# Mutational analysis of a nanobody against a Flavobacteriales DUF695 protein

The target is a DUF695 domain-containing protein from Flavobacteriales, possibly a single domain of it.

Target sequence: MGLLSFFKSNKEDLDWDTIRSTEGVYPPNSITILMTETETGKPATGWLDLAYKDYPYKKYCPYNLQFSVEIDDSGSEELDMGTIEDYFKDLLKKECVVHVVARVATDFGMIMDMYIDNPEFAQATLMDLNEKEDKWIEFGCGFKYDPKWKEYRRIASLVG

Starting nanobody, numbered sequentially along the chain: QVQLQESGGGLVQAGGSLRLSCAASGRTRSIKIMGWFRQAPGKEREFVAAINLNGGSTKYVDSVKGRFTISRDNSKNTVYLEMNSLKPEDTAVYYCGAGFFWSSLYLGEYSVFYWGQGTQVTVSS

All structures and binding outcomes here are computed predictions, with no experimental measurements behind them.

Trial 1. Predicted binding strength for the Y106F variant is lower than for the starting design. Tyr106, in the binder's CDR3 loop, hydrogen-bonds to target Asn64 and Gln66 and rests against both, as well as against the strand segment Gly142 to Lys144. Phenylalanine keeps the ring but lacks the hydroxyl, and the variant cannot be placed reliably on the target. This suggests that the polar tip matters at this partly polar site. The starting design remains the incumbent.

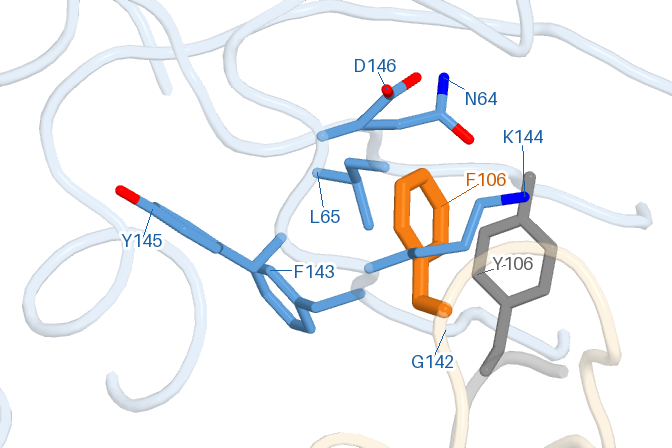
Y106F overlaid on the earlier design's pose near target Asn64, Gly142, Phe143 and Lys144, with the old side chain gray, the new one orange and target residues blue. These views use one predicted model apiece and draw its polar contacts as dashes; the text goes by what most predictions agree on, which may be fewer bonds.

Trial 2. Carrying S103V+F113V, the nanobody is predicted to be a much weaker binder than the incumbent. In CDR3, Ser103 only grazes target Glu39, whereas Phe113 lies between a target helix (Gln123, Leu126, Met127) and strand (Cys141, Phe143). The variant has no dependable binding geometry. Valine plausibly leaves this largely hydrophobic site underfilled, but the effects of the two mutations cannot be separated. Neither is kept.

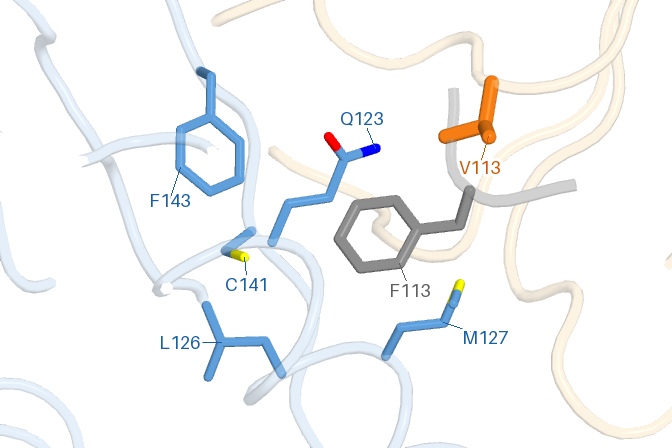
F113V beside target Gln123, Leu126, Met127, Cys141 and Phe143.

Trial 3. In this binder, V112T reduces predicted binding. Val112 of CDR3 engages the target through a backbone hydrogen bond to Gln123, which threonine could in principle also make. The variant's position on the target is nevertheless uncertain. The contacts do not explain the loss, and valine stays.

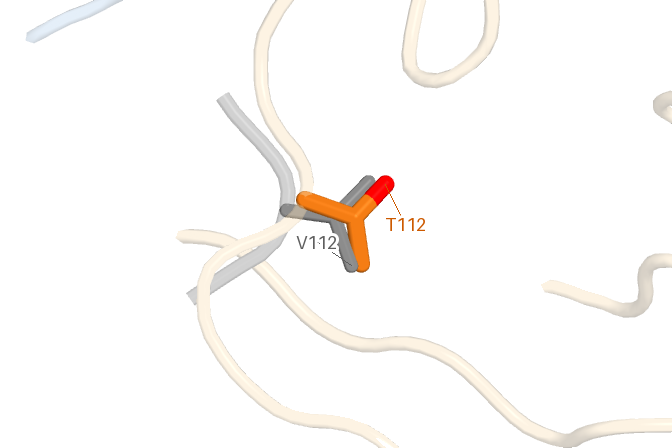
V112T, with no target residue close enough to be drawn.

Trial 4. Modelled binding strength for the F100L variant is higher than for the incumbent. Phe100 of CDR3 leans on target Asn130. Leucine keeps that contact, reaches Gly140 and forms a backbone-to-backbone hydrogen bond with Cys141, while binder Tyr114 gains a hydrogen bond to Asn130. The smaller, more flexible side chain may let the loop settle closer to the target strand. The F100L variant becomes the incumbent.

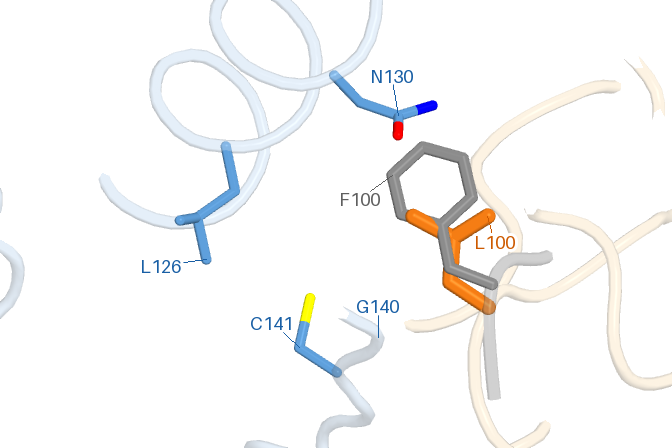
F100L among target Leu126, Asn130, Gly140 and Cys141.

Trial 5. With F101M+Y106N, the nanobody is expected to bind more weakly than the incumbent. Phe101 of CDR3 covers target Gln66, Cys141 and Gly142, and methionine covers a similar patch, with Gly140 in place of Gly142. Asn106 makes no lasting contact where tyrosine spanned two target strands, and the binder shifts on the target. The shorter side chain at 106 is a plausible cause, although the paired mutations leave this unproven. Both are discarded.

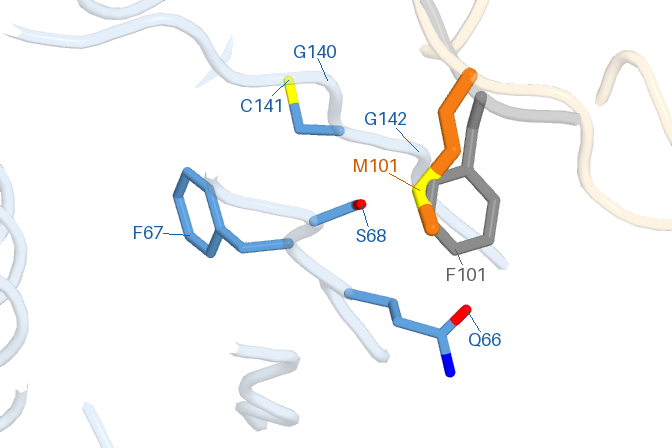
F101M near target Gln66, Ser68 and Gly140 to Gly142.

Trial 6. The F113W mutation lowers computed binding. Tryptophan retains the contacts of Phe113 with the target helix at Gln123, Leu126 and Met127, but loses those with Cys141 and Phe143 on the strand. Neighboring binder Tyr114 gives up its hydrogen bond to Asn130 and its packing against Glu131, which binder Arg27 now touches. The double ring appears too bulky to sit between helix and strand as phenylalanine does, and the incumbent is unchanged.

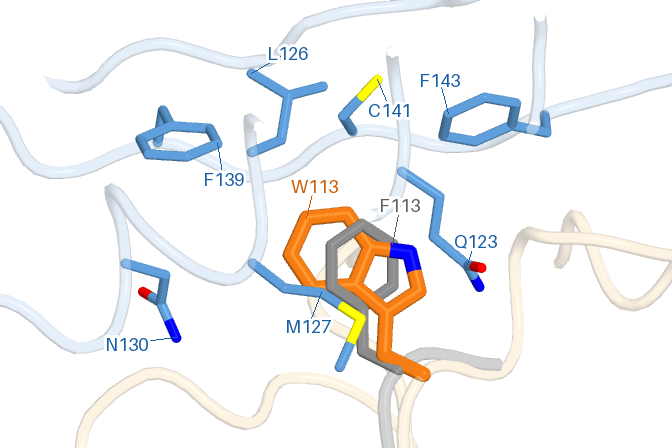
F113W beside target Gln123, Leu126, Met127, Cys141 and Phe143.

Trial 7. Predicted binding for the F101Y variant is stronger than for the incumbent. Tyrosine preserves the contacts of Phe101 with target Gln66, Cys141 and Gly142, extends to Ser68 and Gly140, and adds a hydrogen bond to Gln66. Glycines leave a strand's backbone exposed, offering a flat surface for a ring, and the adjacent polar residues suit a hydroxyl. That fit seems to outweigh the contacts lost between binder Phe113 and target Cys141 and between binder Tyr114 and target Glu131. The incumbent now carries F100L+F101Y.

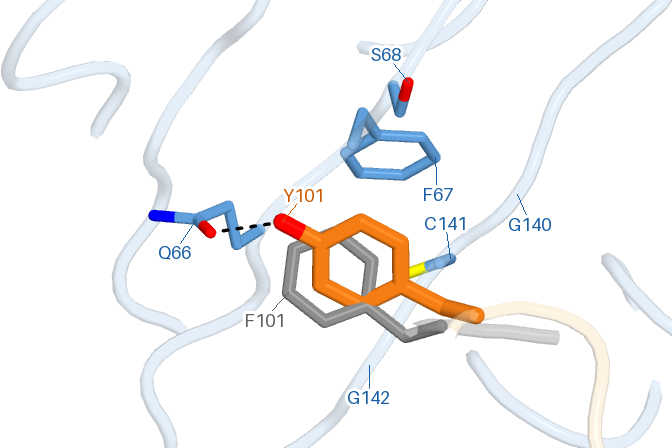
F101Y against target Gln66, Ser68 and Gly140 to Gly142.

Trial 8. Carrying Y106F on this new background, the nanobody is predicted to be a far weaker binder than the incumbent. The hydrogen bonds of Tyr106 to target Asn64 and Gln66 disappear, and the remaining ring touches only Gln66. The binder moves to a different position, and its Leu100 loses a contact with target Phe139. Together with trial 1, this suggests that the hydroxyl helps hold the ring in place. Tyr106 is retained.

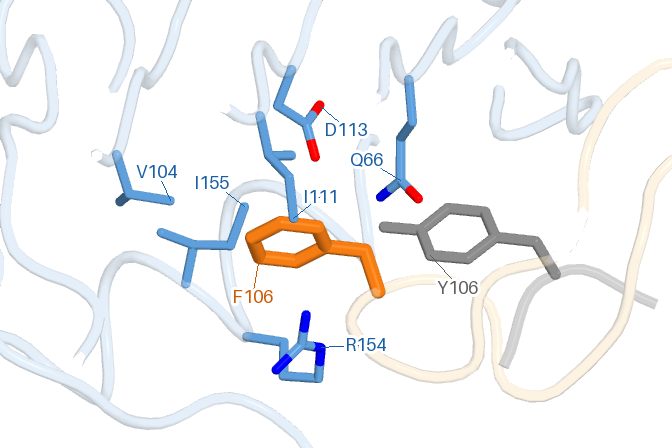
Y106F with the old binder overlaid on the new pose, near target Gln66, Ile111, Asp113 and Arg154.

Trial 9. In this binder, Y106Q sharply reduces modelled binding. Glutamine can form hydrogen bonds, yet it keeps no steady hold on the target surface that Tyr106 covers. Binder Tyr101 also loses its hydrogen bond to Gln66, and Leu100 its contact with Phe139. Binder Phe113 and Tyr114 regain Cys141 and Glu131, respectively, without making up the difference. Position 106 apparently needs the ring and the polar group together, so the mutation is dropped.

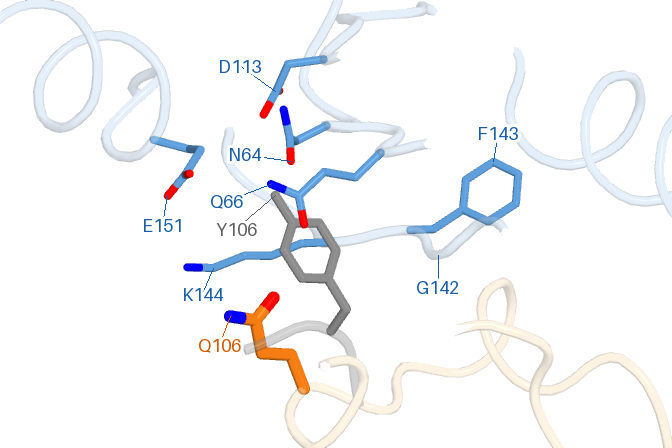
Y106Q near target Asn64, Gln66, Asp113 and Gly142 to Lys144.

Trial 10. Computed binding strength for the Y101V variant is far below that of the incumbent. Valine still touches target Cys141 and Gly142, but loses Gln66, Ser68 and Gly140, including the hydrogen bond to Gln66. Binder Phe113 recovers its contact with Cys141. A short, branched side chain seems unable to bridge the two target strands as tyrosine does, and Tyr101 stays.

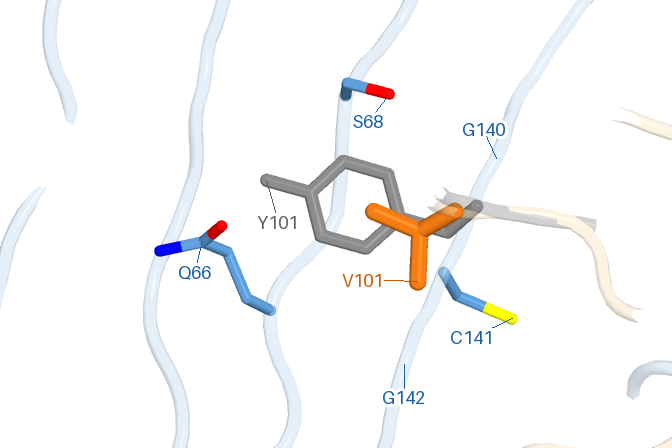
Y101V beside target Gln66, Ser68 and Gly140 to Gly142.

Trial 11. With F113Y, the nanobody is expected to bind much more weakly than the incumbent. Phe113 sits against target Gln123, Leu126, Met127 and Phe143, and the tyrosine variant yields no trustworthy placement. Burying a hydroxyl in mostly nonpolar surroundings can be costly unless it finds a partner, but without a reliable structure this explanation is tentative. The mutation is not adopted.

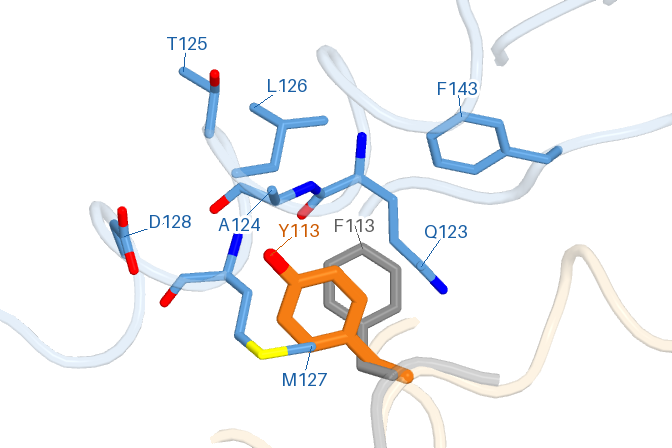
F113Y overlaid on the earlier design's pose, near target Gln123, Leu126, Met127 and Phe143.

Trial 12. The F113G mutation greatly lowers predicted binding. Glycine removes the entire side chain that lay against the target helix and Phe143, and it makes the loop more flexible. Again the complex has no well-defined geometry. This single mutation supports the inference that the hydrophobic site needs filling, and Phe113 remains.

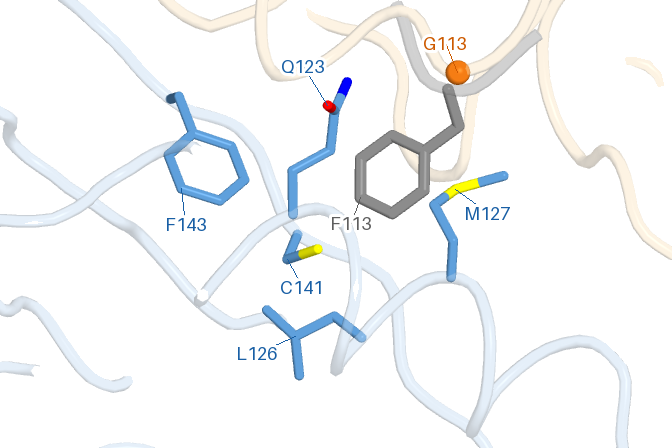
F113G next to target Gln123, Leu126, Met127, Cys141 and Phe143.

Trial 13. Modelled binding for the Y101I variant is much weaker than for the incumbent. Like valine, isoleucine keeps only target Cys141 and Gly142 from the tyrosine's footprint. Binder Tyr106 also loses its packing against Asn64 and its hydrogen bond to Gln66, and binder Arg27 comes close to the like-charged target Lys135. Renewed contacts of binder Phe113 with Cys141 and Tyr114 with Glu131 do not compensate. Hydrophobicity alone appears insufficient at 101, and the incumbent stands.

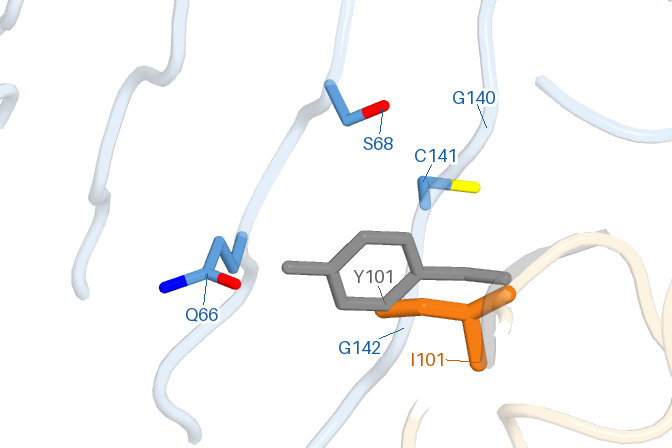
Y101I near target Gln66, Ser68 and Gly140 to Gly142.

Trial 14. Carrying R27H+Y110Q, the nanobody is predicted to be a far weaker binder than the incumbent. Arg27, in CDR1, hydrogen-bonds to the backbone of target Glu131 and touches Glu133, whereas histidine merely brushes Asn130. In CDR3, Gln110 keeps the contacts of Tyr110 with Tyr63 and Phe143 and its backbone hydrogen bond to Gln123, but no longer packs against Pro119, Glu120 or Gln123. Binder Phe113 and Tyr114 again pick up Cys141 and Glu131. Both mutations shrink the interface, so neither can be assigned the loss alone, and neither is kept.

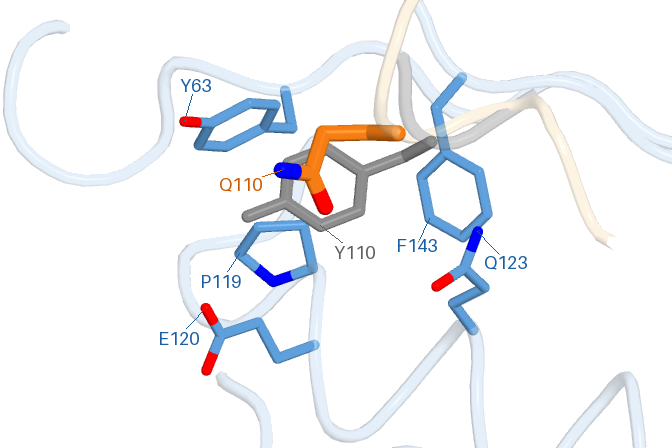
Y110Q among target Tyr63, Pro119, Glu120, Gln123 and Phe143.

Trial 15. In this binder, G108D+V112F boosts predicted binding. Gly108 of CDR3 makes only marginal contact with target Phe143, while Asp108 rests against it and forms a backbone-to-backbone hydrogen bond with it. Phe112 keeps the backbone bond that valine made to Gln123 and adds no target contact. Binder Tyr106 loses its hydrogen bond to Gln66. The new bond does not involve the aspartate's charge, so a better-seated loop is one possible explanation, but neither mutation is tested alone. Both join the incumbent.

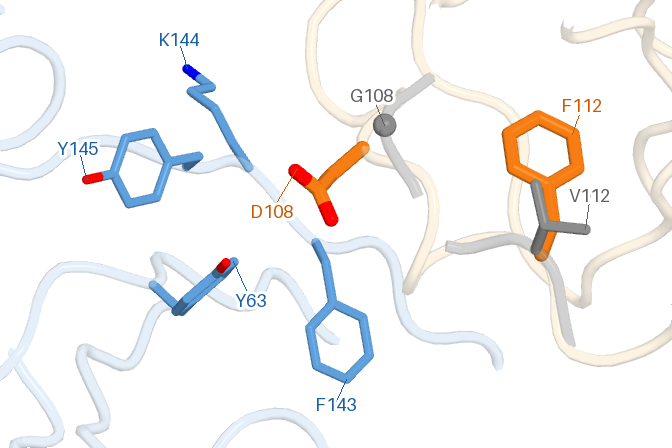
G108D+V112F with target Tyr63, Phe143, Lys144 and Tyr145.

Trial 16. Computed binding strength for the F113Y variant, on the updated background, is about level with the incumbent. Tyrosine retains target Gln123, Leu126 and Met127, loses Phe143 and hydrogen-bonds to the backbone of Cys141. Binder Gln1, in the framework, stops packing against Glu131. The hydroxyl finds a partner here, which may offset the lost packing. The contrast with trial 11 suggests that tolerance of tyrosine depends on the surrounding loop. With no clear gain, Phe113 is kept.

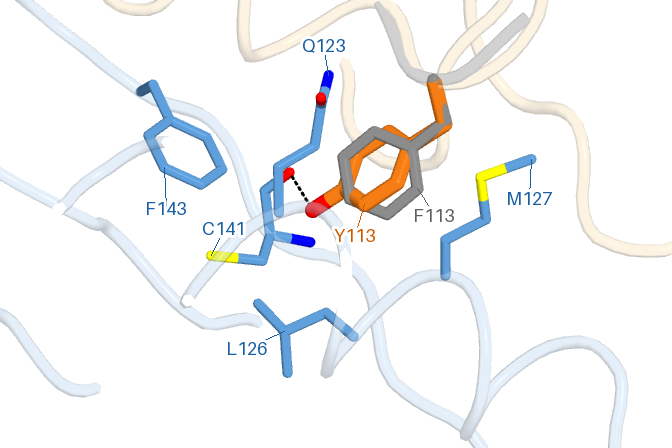
F113Y among target Gln123, Leu126, Met127, Cys141 and Phe143.

Trial 17. With R27E, the nanobody is expected to bind about as well as the incumbent. Arg27 now forms a salt bridge with Glu133 in a target loop. Glutamate removes it and only skims Glu131, and binder Gln1 loses its packing against that residue. Tolerance of a charge reversal suggests that this salt bridge contributes little, as is common for ion pairs exposed to solvent. The incumbent keeps Arg27.

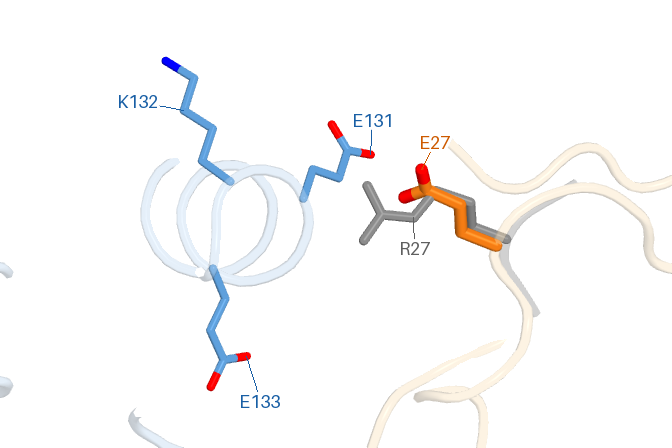
R27E near target Glu131, Lys132 and Glu133.

Trial 18. The S111L mutation strongly reduces modelled binding. Ser111 of CDR3 hydrogen-bonds to the backbone of target Phe143. Leucine cannot make that bond with its side chain and adds bulk close to the strand, and the variant has no reliable docked position. Either the missing hydroxyl or crowding could be responsible. Serine is retained.

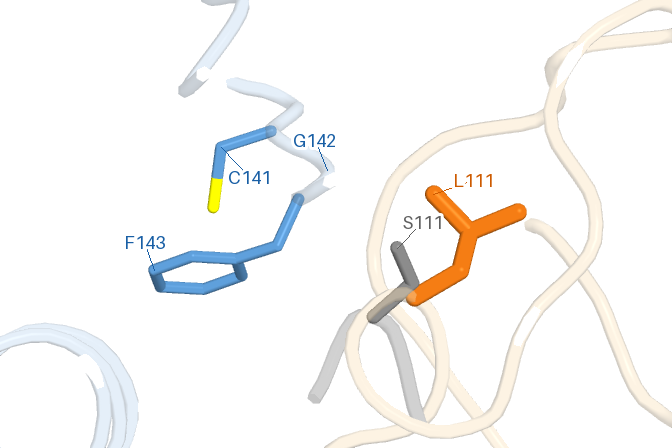
S111L beside target Cys141, Gly142 and Phe143.

The best design overall is the incumbent from trial 15, which carries F100L+F101Y+G108D+V112F. It is predicted to bind far more strongly than the starting nanobody, and its interface is modelled with confidence.

Final sequence: QVQLQESGGGLVQAGGSLRLSCAASGRTRSIKIMGWFRQAPGKEREFVAAINLNGGSTKYVDSVKGRFTISRDNSKNTVYLEMNSLKPEDTAVYYCGAGLYWSSLYLDEYSFFYWGQGTQVTVSS

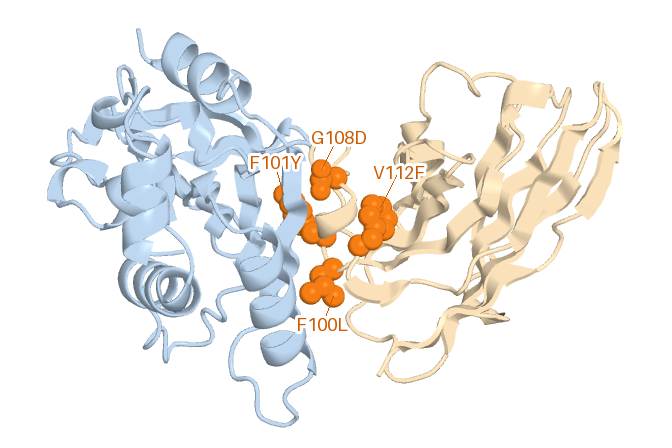
The whole final complex, with the target pale blue, the binder pale orange and the side chains that differ from the start shown as orange spheres.

The predictions favor an interface carried by CDR3, spanning the target strands around Gln66 and Phe143 and the helix around Gln123 and Met127. Tyrosine is preferred at binder positions 101 and 106, where a ring can cover a strand while the hydroxyl reaches polar residues. In the final model, Tyr101 bonds to target Gln66, and Tyr106 to target Asn64 and Asp113. Position 113 favors phenylalanine against the hydrophobic patch of Leu126, Met127 and Phe143, with tyrosine tolerated in only one of two backgrounds. Position 111 favors a small polar serine bonded to the target backbone, and position 100 favors leucine over phenylalanine.

Asp108 and Phe112 are supported only as a pair. Tyr110 appears worth keeping for its broad contact, although it is never changed alone, while the charge at 27 seems to matter little. The predictions argue against short branched side chains at 101, loss of either the ring or the hydroxyl at 106, leucine at 111, threonine at 112, and side chains much smaller or larger than phenylalanine at 113.